# Side-chain preferences of a minibinder against the pEK499-p136 HEPN domain

The target is pEK499-p136, a HEPN domain-containing protein from Alphaproteobacteria, and the sequence used may represent one domain of it. The site is a largely helical surface that mixes hydrophobic and polar side chains and is bordered by loops. An 89-residue minibinder lies against it through its helices 2 and 3.

Target sequence: MEIDRNTIEGFARRVRKNLDFMIVARENDEDIHIVTQLTCSLLGLIVFPYGHFRRVGFLDFKTLSLDDLVEDGWPAWAFHVGESESLDKHLSHLRNALSHRRVCFSSDNRSLAGVEVTFWDRPNEKAPDNWSASIDGAGLLEFVERLSTLIDSRA

Starting binder sequence: SKDVEEGYELLEELEEVGETLDEEKYIKIAGKMEDKLGMLLKEIVEKQKESGDPDDEEIKELKKAYKEIIDMFMDDMLSFKDRIEEENN

Predicted starting complex, target first:
């Protein structure tokens, strides 16, 4: 089922608006709330704008190498298990991780850069992890910003 | 807080619309929830600056509601997407 393009773009636009405030507000004692909201916004972007546009063929990130994006200024991820060949694969792993609540934070969240967020994925509940990646809170903010901008520019 | 009340009202709306499997309508309401979360974060940051008191009860209650609304929103999005994917498969 095709969804109105303005509805999809509206979600991404709202995420970017919130990111603008988060950039100004960072380095407060409230950075745990920022990281929590970032994971929520990330999930929304993957599930709704990206998921819909990918399904109907408007967006295809399979040809976007994650390494090439990093060379272009996207934040780097630290991979502990496996890797992400493309942005599409990376987002698929992130969605799977979030769907099963396979995410953790490494600190008590005193600063955005001091929080490390780790995601992991596995092919089924009984299998060992086949993918795991981490990023700090500042990197996550930038990733969400660049993802939302990319979705909006290509949609 | 009015923003807290509206946040919970949006969660009820998401649940209601989610039962209909109307993805476009769901996304519209999810966008309003994204806006509301931004407003709540702004309110927390501004009140913290004005108060300077880390133990202010109004701020504590606001932070608690904010976290609860985020958790409930994420749960609802995941549940809705599972149902939509099941419908499409």
């Amino acid at each position: 089922m095709e969804i109105d393009r303005n509805t999809i773009e509206g979600f991404a636009r709202r995420v970017r608006k919130n990111l603008d405030f988060m950039i100004v507000a960072r380095e407060n004692d409230e950075d745990i709330h920022i990281v929590t909201q970032l994971t929520c916004s990330l999930l929304g972007l993957i599930v709704f704008p990206y998921g819909h546009f990918r399904r109907v063929g408007f967006l295809d990130f399979k040809t976007l190498s994650l390494d090439d994006l990093v060379e272009d200024g996207w934040p780097a991820w630290a991979f502990h298990v496996g890797e992400s060949e493309s942005l599409d694969k990376h987002l698929s792993h992130l969605r799977n991780a979030l769907s099963h609540r396979r995410v953790c934070f490494s600190s008590d969240n005193r600063s955005l850069a001091g929080v490390e967020v780790t995601f992991w994925d596995r092919p089924n509940e009984k299998a060992p992890d086949n993918w795991s990646a981490s990023i700090d809170g500042a990197g996550l903010l930038e990733f969400v910003e660049r993802l939302s901008t990319l979705i909006d520019s290509r949609a | 807080s009015k923003d807290v009340e509206e946040g919970y009202e949006l969660l009820e709306e998401l649940e209601e619309v989610g039962e209909t499997l109307d993805e476009e309508k769901y996304i519209k309401i999810a966008g309003k929830m994204e806006d509301k979360l931004g407003m709540l974060l702004k309110e927390i940051v501004e009140k913290q600056k004005e108060s300077g008191d880390p133990d202010d009860e109004e701020i504590k209650e606001l932070k608690k509601a904010y976290k609860e609304i985020i958790d409930m929103f994420m749960d609802d999005m995941l549940s809705f997407k599972d149902r939509i994917e099941e419908e499409n498969n």

The structures and all effects on binding come from a model's predictions, and none has been measured. Mutations are always in the binder. Each candidate is built on and compared with the baseline, meaning the best design up to that point.

## The surface around target F11, F48 and L43

I27->V is predicted to be neutral. Isoleucine at this helix 2 position rests against target T7 and F48, and valine reaches both despite being one carbon smaller, which probably explains the tolerance. Binder D82 also gains a salt bridge to target R95, with no evident benefit. The baseline keeps I27.

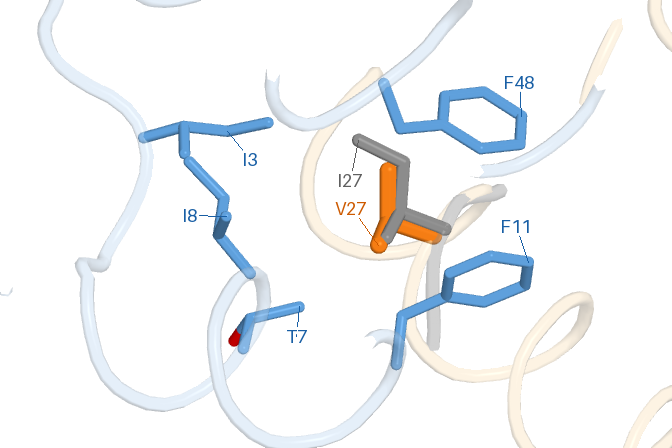
I27->V near target T7, F11 and F48, with the old side chain in gray, the new one in orange and target residues in blue. Dashes in these pictures mark polar contacts in a single prediction; the text follows the consensus of the predictions, so the two can differ.

M77->V, in helix 3, is predicted to be deleterious and is not retained. Methionine lies against target L43 and F48. Valine keeps both and adds target V47, while binder K81 loses its hydrogen bond to the V47 backbone. These contacts do not clearly explain the result, although a short, beta-branched residue may fit this hydrophobic patch less well than flexible methionine and is generally less favorable in a helix.

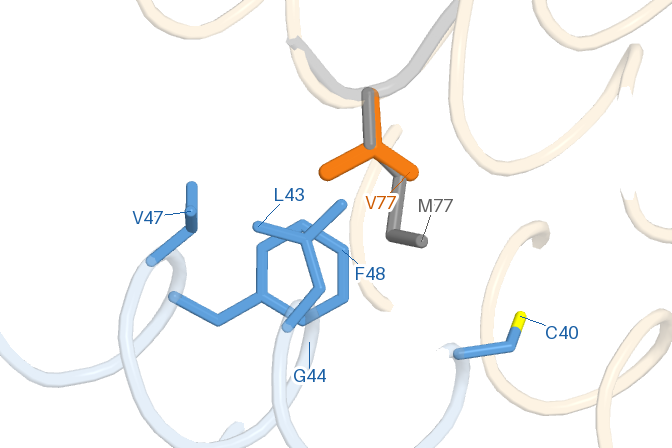
M77->V beside target L43, V47 and F48.

For E34->D, the predicted effect is deleterious. Aspartate preserves the hydrogen bonds that this helix 2 glutamate makes to target N18 and S41, but gives up its packing against target R14 and V15. The backbone of binder G31 also loses a hydrogen bond to target R14. Because the charge is unchanged, the result suggests that side-chain reach matters here, and E34 stays.

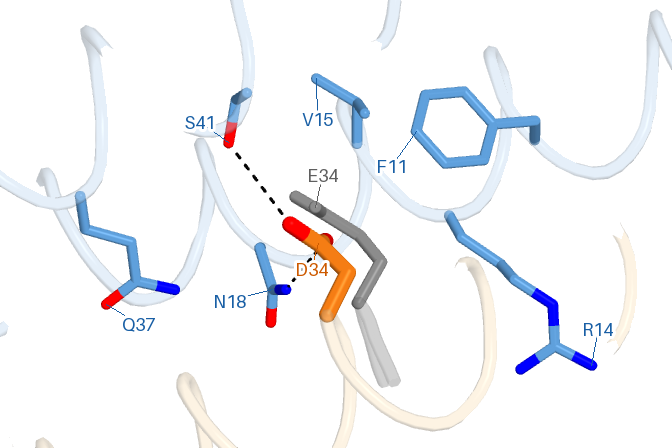
E34->D among target R14, V15, N18 and S41.

The candidate E24->M + K63->M is predicted to be neutral. In helix 2, methionine removes a negative charge close to target D4 and trades contacts with target I3 and T7 for I8 and H52. In helix 3, M63 still touches target H33 but cannot form the lysine's salt bridge to target E30. Relief of a repulsion may offset the loss of an attraction, or neither may matter much. The baseline is unchanged.

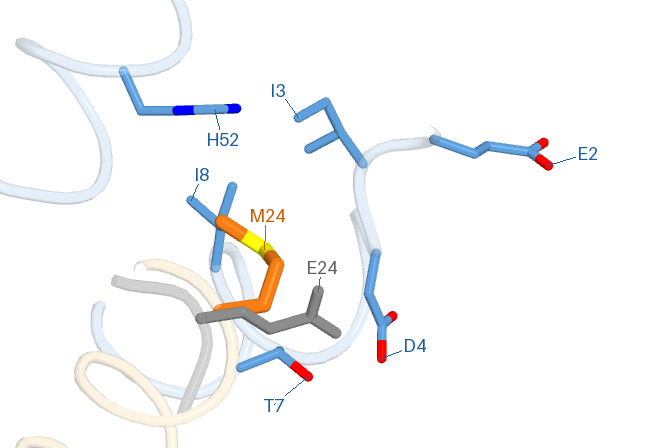
E24->M near target I3, D4, T7, I8 and H52.

A30->L + F80->L is predicted to be deleterious, and neither mutation is kept. Alanine in helix 2 touches target F11, and leucine extends to target F48 as well. In helix 3, F80 lies against that same F48, whereas L80 has no stable partner on the target. Lost aromatic packing and crowding at position 30 are both plausible causes, which this pair cannot separate.

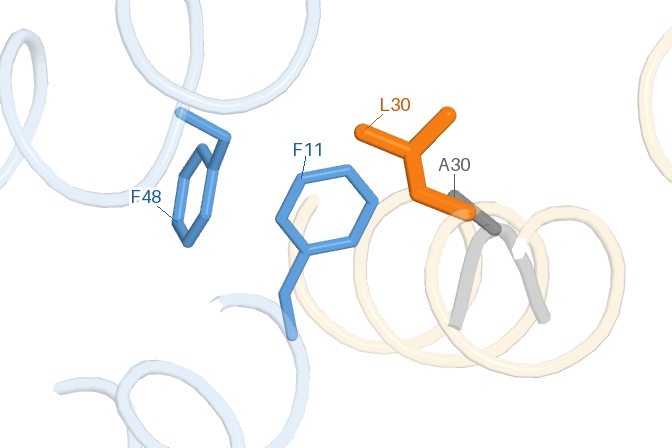
A30->L with target F11 and F48.

The prediction for M77->L + L78->Y is deleterious, so the pair is discarded. L77 retains target L43 and F48 and adds C40. Y78 keeps target L43 and L98, exchanges S99 for R101, and hydrogen bonds to the L98 backbone. Meanwhile, binder Y26, A30 and E34 lose contact with target F48, F11 and R14, respectively. The bulkier tyrosine or the branched leucine may shift how helix 2 sits, outweighing the local gains.

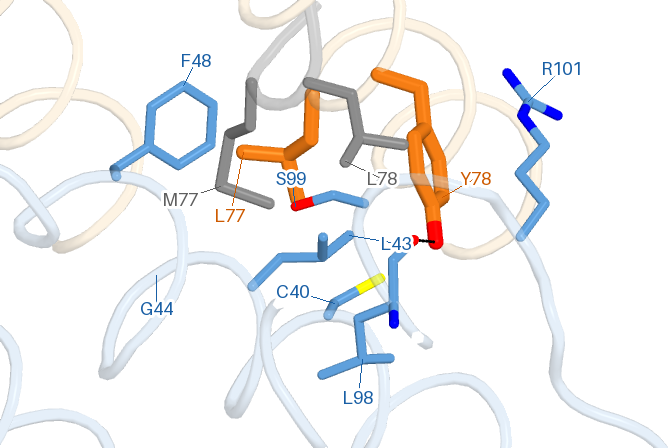
M77->L + L78->Y beside target L43, F48, L98 and R101.

A30->W + D75->M is predicted to be strongly deleterious and is also set aside. Tryptophan extends the alanine's contact with target F11 to G44 and F48. M75, in helix 3, still touches target R101 but loses the aspartate's salt bridge to it. Binder G31 and E34 lose interactions with target R14, and binder L41 leaves target F21. A large ring may wedge the surfaces apart, consistent with the A30->L candidate, but the missing salt bridge could also account for the decline.

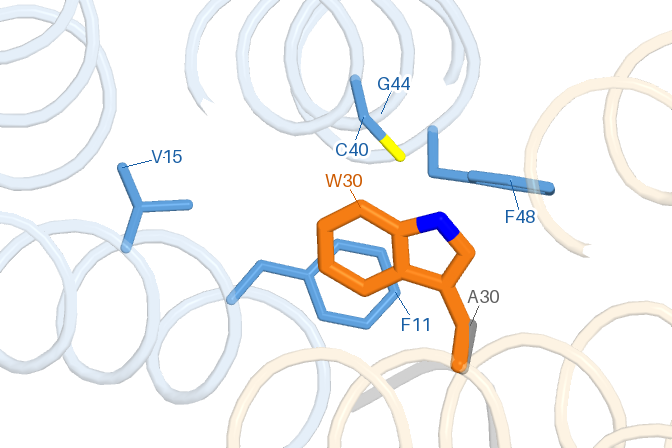
A30->W against target F11, G44 and F48.

## Helix 2 along target N18 and F21

G38->N is predicted to be beneficial and becomes the new baseline. Glycine, having no side chain, only grazes target N18 and Q37. Asparagine lies against N18 and hydrogen bonds to it. Nearby, binder D35 gains a hydrogen bond to target N18, while binder E34 gives up its side-chain bond to N18 and shifts from target R14 toward F11 and S41. The small amide likely fills vacant space with a group suited to its polar surroundings. Binder K81 loses its hydrogen bond to target V47 here too, so that bond appears dispensable.

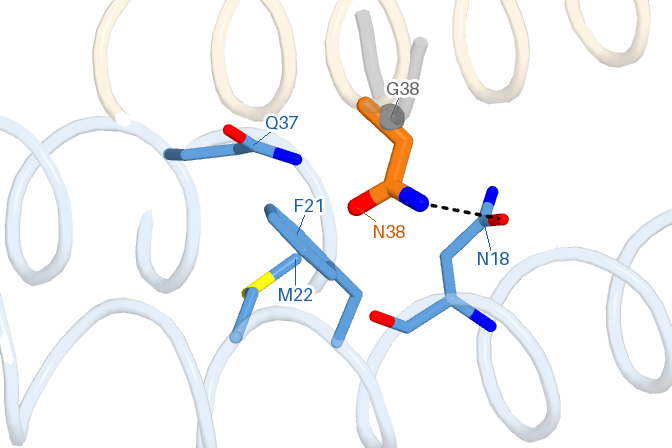
G38->N near target N18, F21 and Q37.

With L41->V + D71->A, the candidate is predicted to be deleterious, and the baseline stands. Leucine in helix 2 covers a hydrophobic patch formed by target F21, M22, A25 and I34. Valine retains only F21 of these and picks up target I32. In helix 3, A71 loses both the salt bridge and the backbone hydrogen bond that D71 makes with target R101. Either reduced hydrophobic coverage or the loss of charge pairing could be responsible.

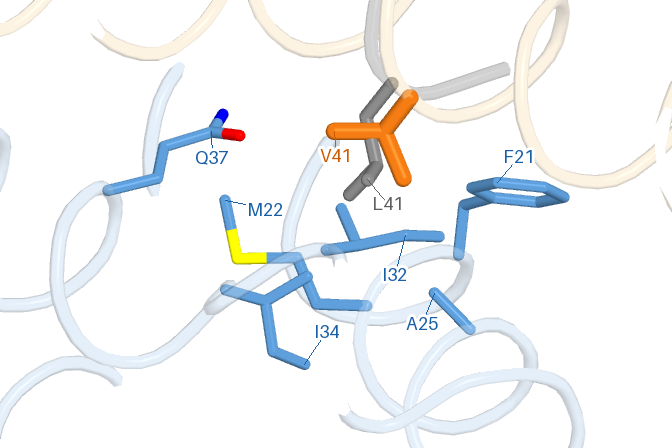
L41->V beside target F21, M22, A25, I32 and I34.

E34->M + K81->A is predicted to be beneficial, and both mutations enter the baseline. Methionine keeps the glutamate's packing against target F11 and S41, without its V15 contact or its hydrogen bonds to N18 and S41. A81, in helix 3, touches target V47 as the lysine does. Elsewhere, binder E23 gains a hydrogen bond to target H52, binder Y66 gains one to the backbone of target H33, and binder M74 reaches target T39.

A long, uncharged residue may suit the space beside target F11 better than a carboxylate, which would fit the poor prediction for the shorter, charged D34. Alanine also removes a positive charge that sits near target R55 in the starting design. Neither mutation is tested alone, so the benefit belongs to the pair.

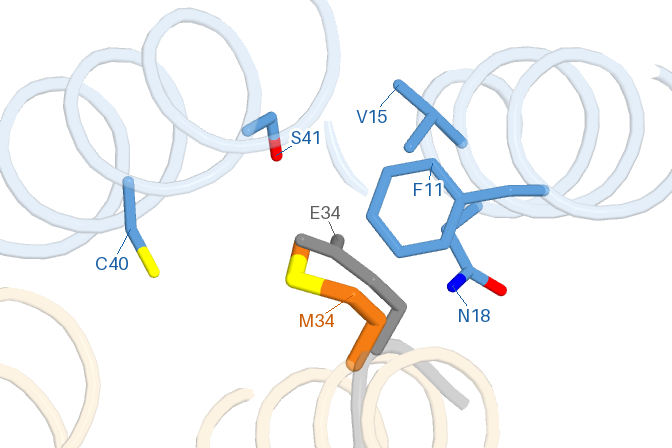
E34->M among target F11, V15, N18 and S41.

## Helix 3 along target H33 and C40

K63->R is predicted to be neutral and is not adopted. In this baseline, the lysine touches target H33 without a salt bridge. Arginine keeps that contact and forms a salt bridge to target E30. Together with the earlier K63->M candidate, this suggests that charge pairing with that loop contributes little, perhaps because water competes for it.

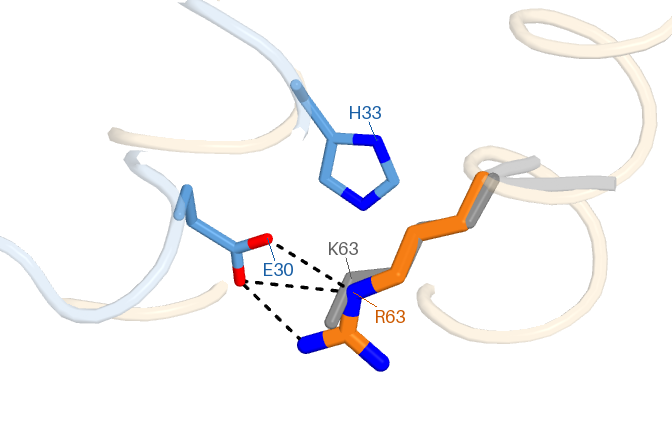
K63->R with target E30 and H33.

M74->N is predicted to be strongly deleterious. Methionine spans target T39, C40 and L43, whereas asparagine reaches only L43. Binder I70 also loses contact with target C40, and binder V45 with target F21. A short polar amide probably leaves this mostly nonpolar surface underfilled and is costly to shield from water. The baseline retains M74.

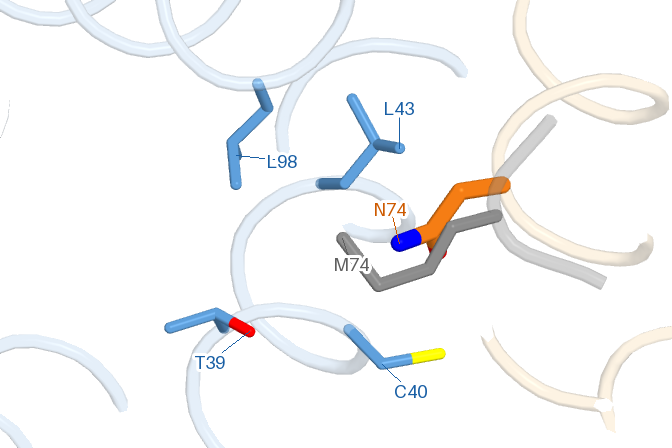
M74->N against target T39, C40 and L43.

## Side chains facing target R14, F21 and Q37

The predicted effect of D35->L is strongly deleterious. Aspartate in helix 2 lies against target R14, forms a salt bridge with it and hydrogen bonds to target N18. Leucine can make neither polar interaction and only brushes N18. Unlike the pairing at position 63, this polar network appears to be central to the interface, and D35 is kept.

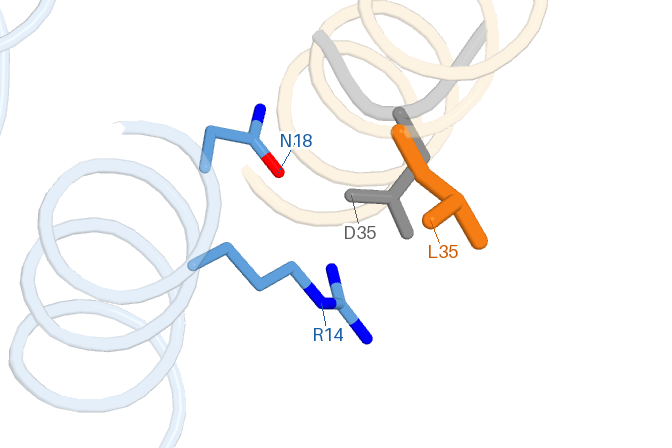
D35->L near target R14 and N18.

V45->L is predicted to be neutral, leaving the baseline as it is. Both residues contact target F21 from helix 2, with valine also touching target N28 and leucine touching target E30 instead. The position seems to accept either aliphatic side chain, and the added size brings no evident advantage.

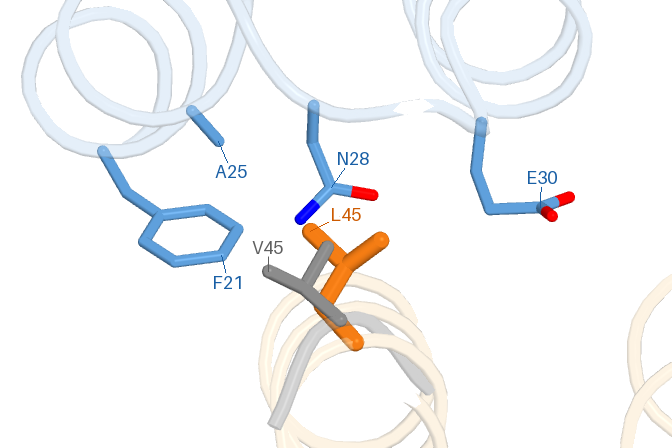
V45->L beside target F21, N28 and E30.

Y66->D, in helix 3, is predicted to be deleterious and is not carried forward. Tyrosine lies against target H33 and hydrogen bonds to both the H33 backbone and target Q37. Aspartate makes only marginal contact with H33, and binder D35 loses its hydrogen bond to target N18. Although polar, aspartate probably lacks the reach and flat surface that let tyrosine combine packing with hydrogen bonding.

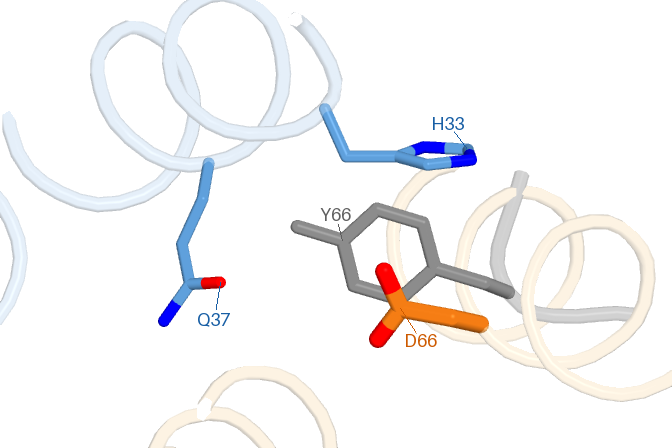
Y66->D with target H33 and Q37.

For L37->F, the prediction is deleterious, and leucine is retained. Both side chains at this helix 2 position only skim target Q37 and C40, so direct contacts do not explain the result. Binder E23 loses its hydrogen bond to target H52, and binder Y66 loses its bond to the backbone of target H33. The larger ring may therefore disturb the arrangement of the binder's helices.

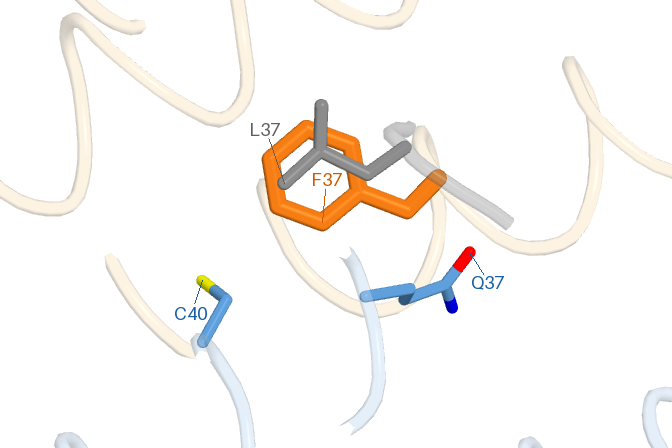
L37->F near target Q37 and C40.

## The interface as a whole

The best design carries E34->M + G38->N + K81->A. Its predicted binding is far better than that of the starting design, and its interface is modelled with confidence.

Best binder sequence: SKDVEEGYELLEELEEVGETLDEEKYIKIAGKMMDKLNMLLKEIVEKQKESGDPDDEEIKELKKAYKEIIDMFMDDMLSFADRIEEENN

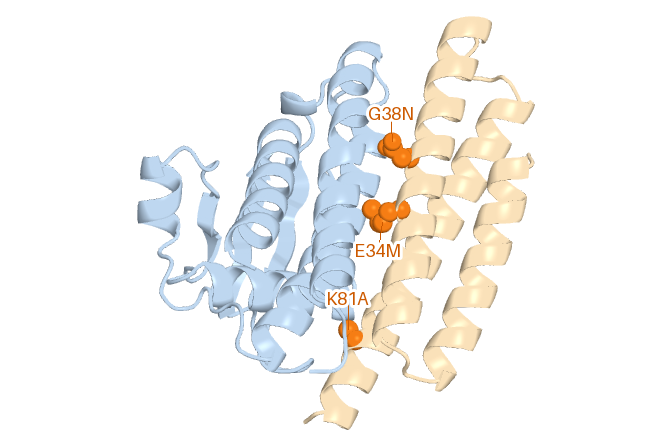
The whole complex, with the target in pale blue, the binder in pale orange and the side chains that differ from the start as orange spheres.

The predictions favor a binder that covers the target's hydrophobic surface with long, flexible side chains and meets its polar residues with matching groups. The clearest hydrophobic preferences are for methionine at binder position 74, over target T39, C40 and L43, and at position 77, against target L43 and F48. The clearest polar preferences are an acid at position 35 for target R14 and N18, a small amide at 38 near target N18 and Q37, and tyrosine at 66 for target H33 and Q37. Methionine at 34, beside target F11, is favored in combination with alanine at 81.

Evidence from paired mutations, which is less direct, supports keeping a small residue at binder position 30, leucines at 41 and 78, phenylalanine at 80, and acids at 71 and 75 facing target R101. Positions 27, 45 and 63 tolerate the conservative changes tried. The predictions disfavor shortening the side chains at 34, 66, 74 and 77, removing the acid at 35, and adding bulk at 37 or, probably, at 30.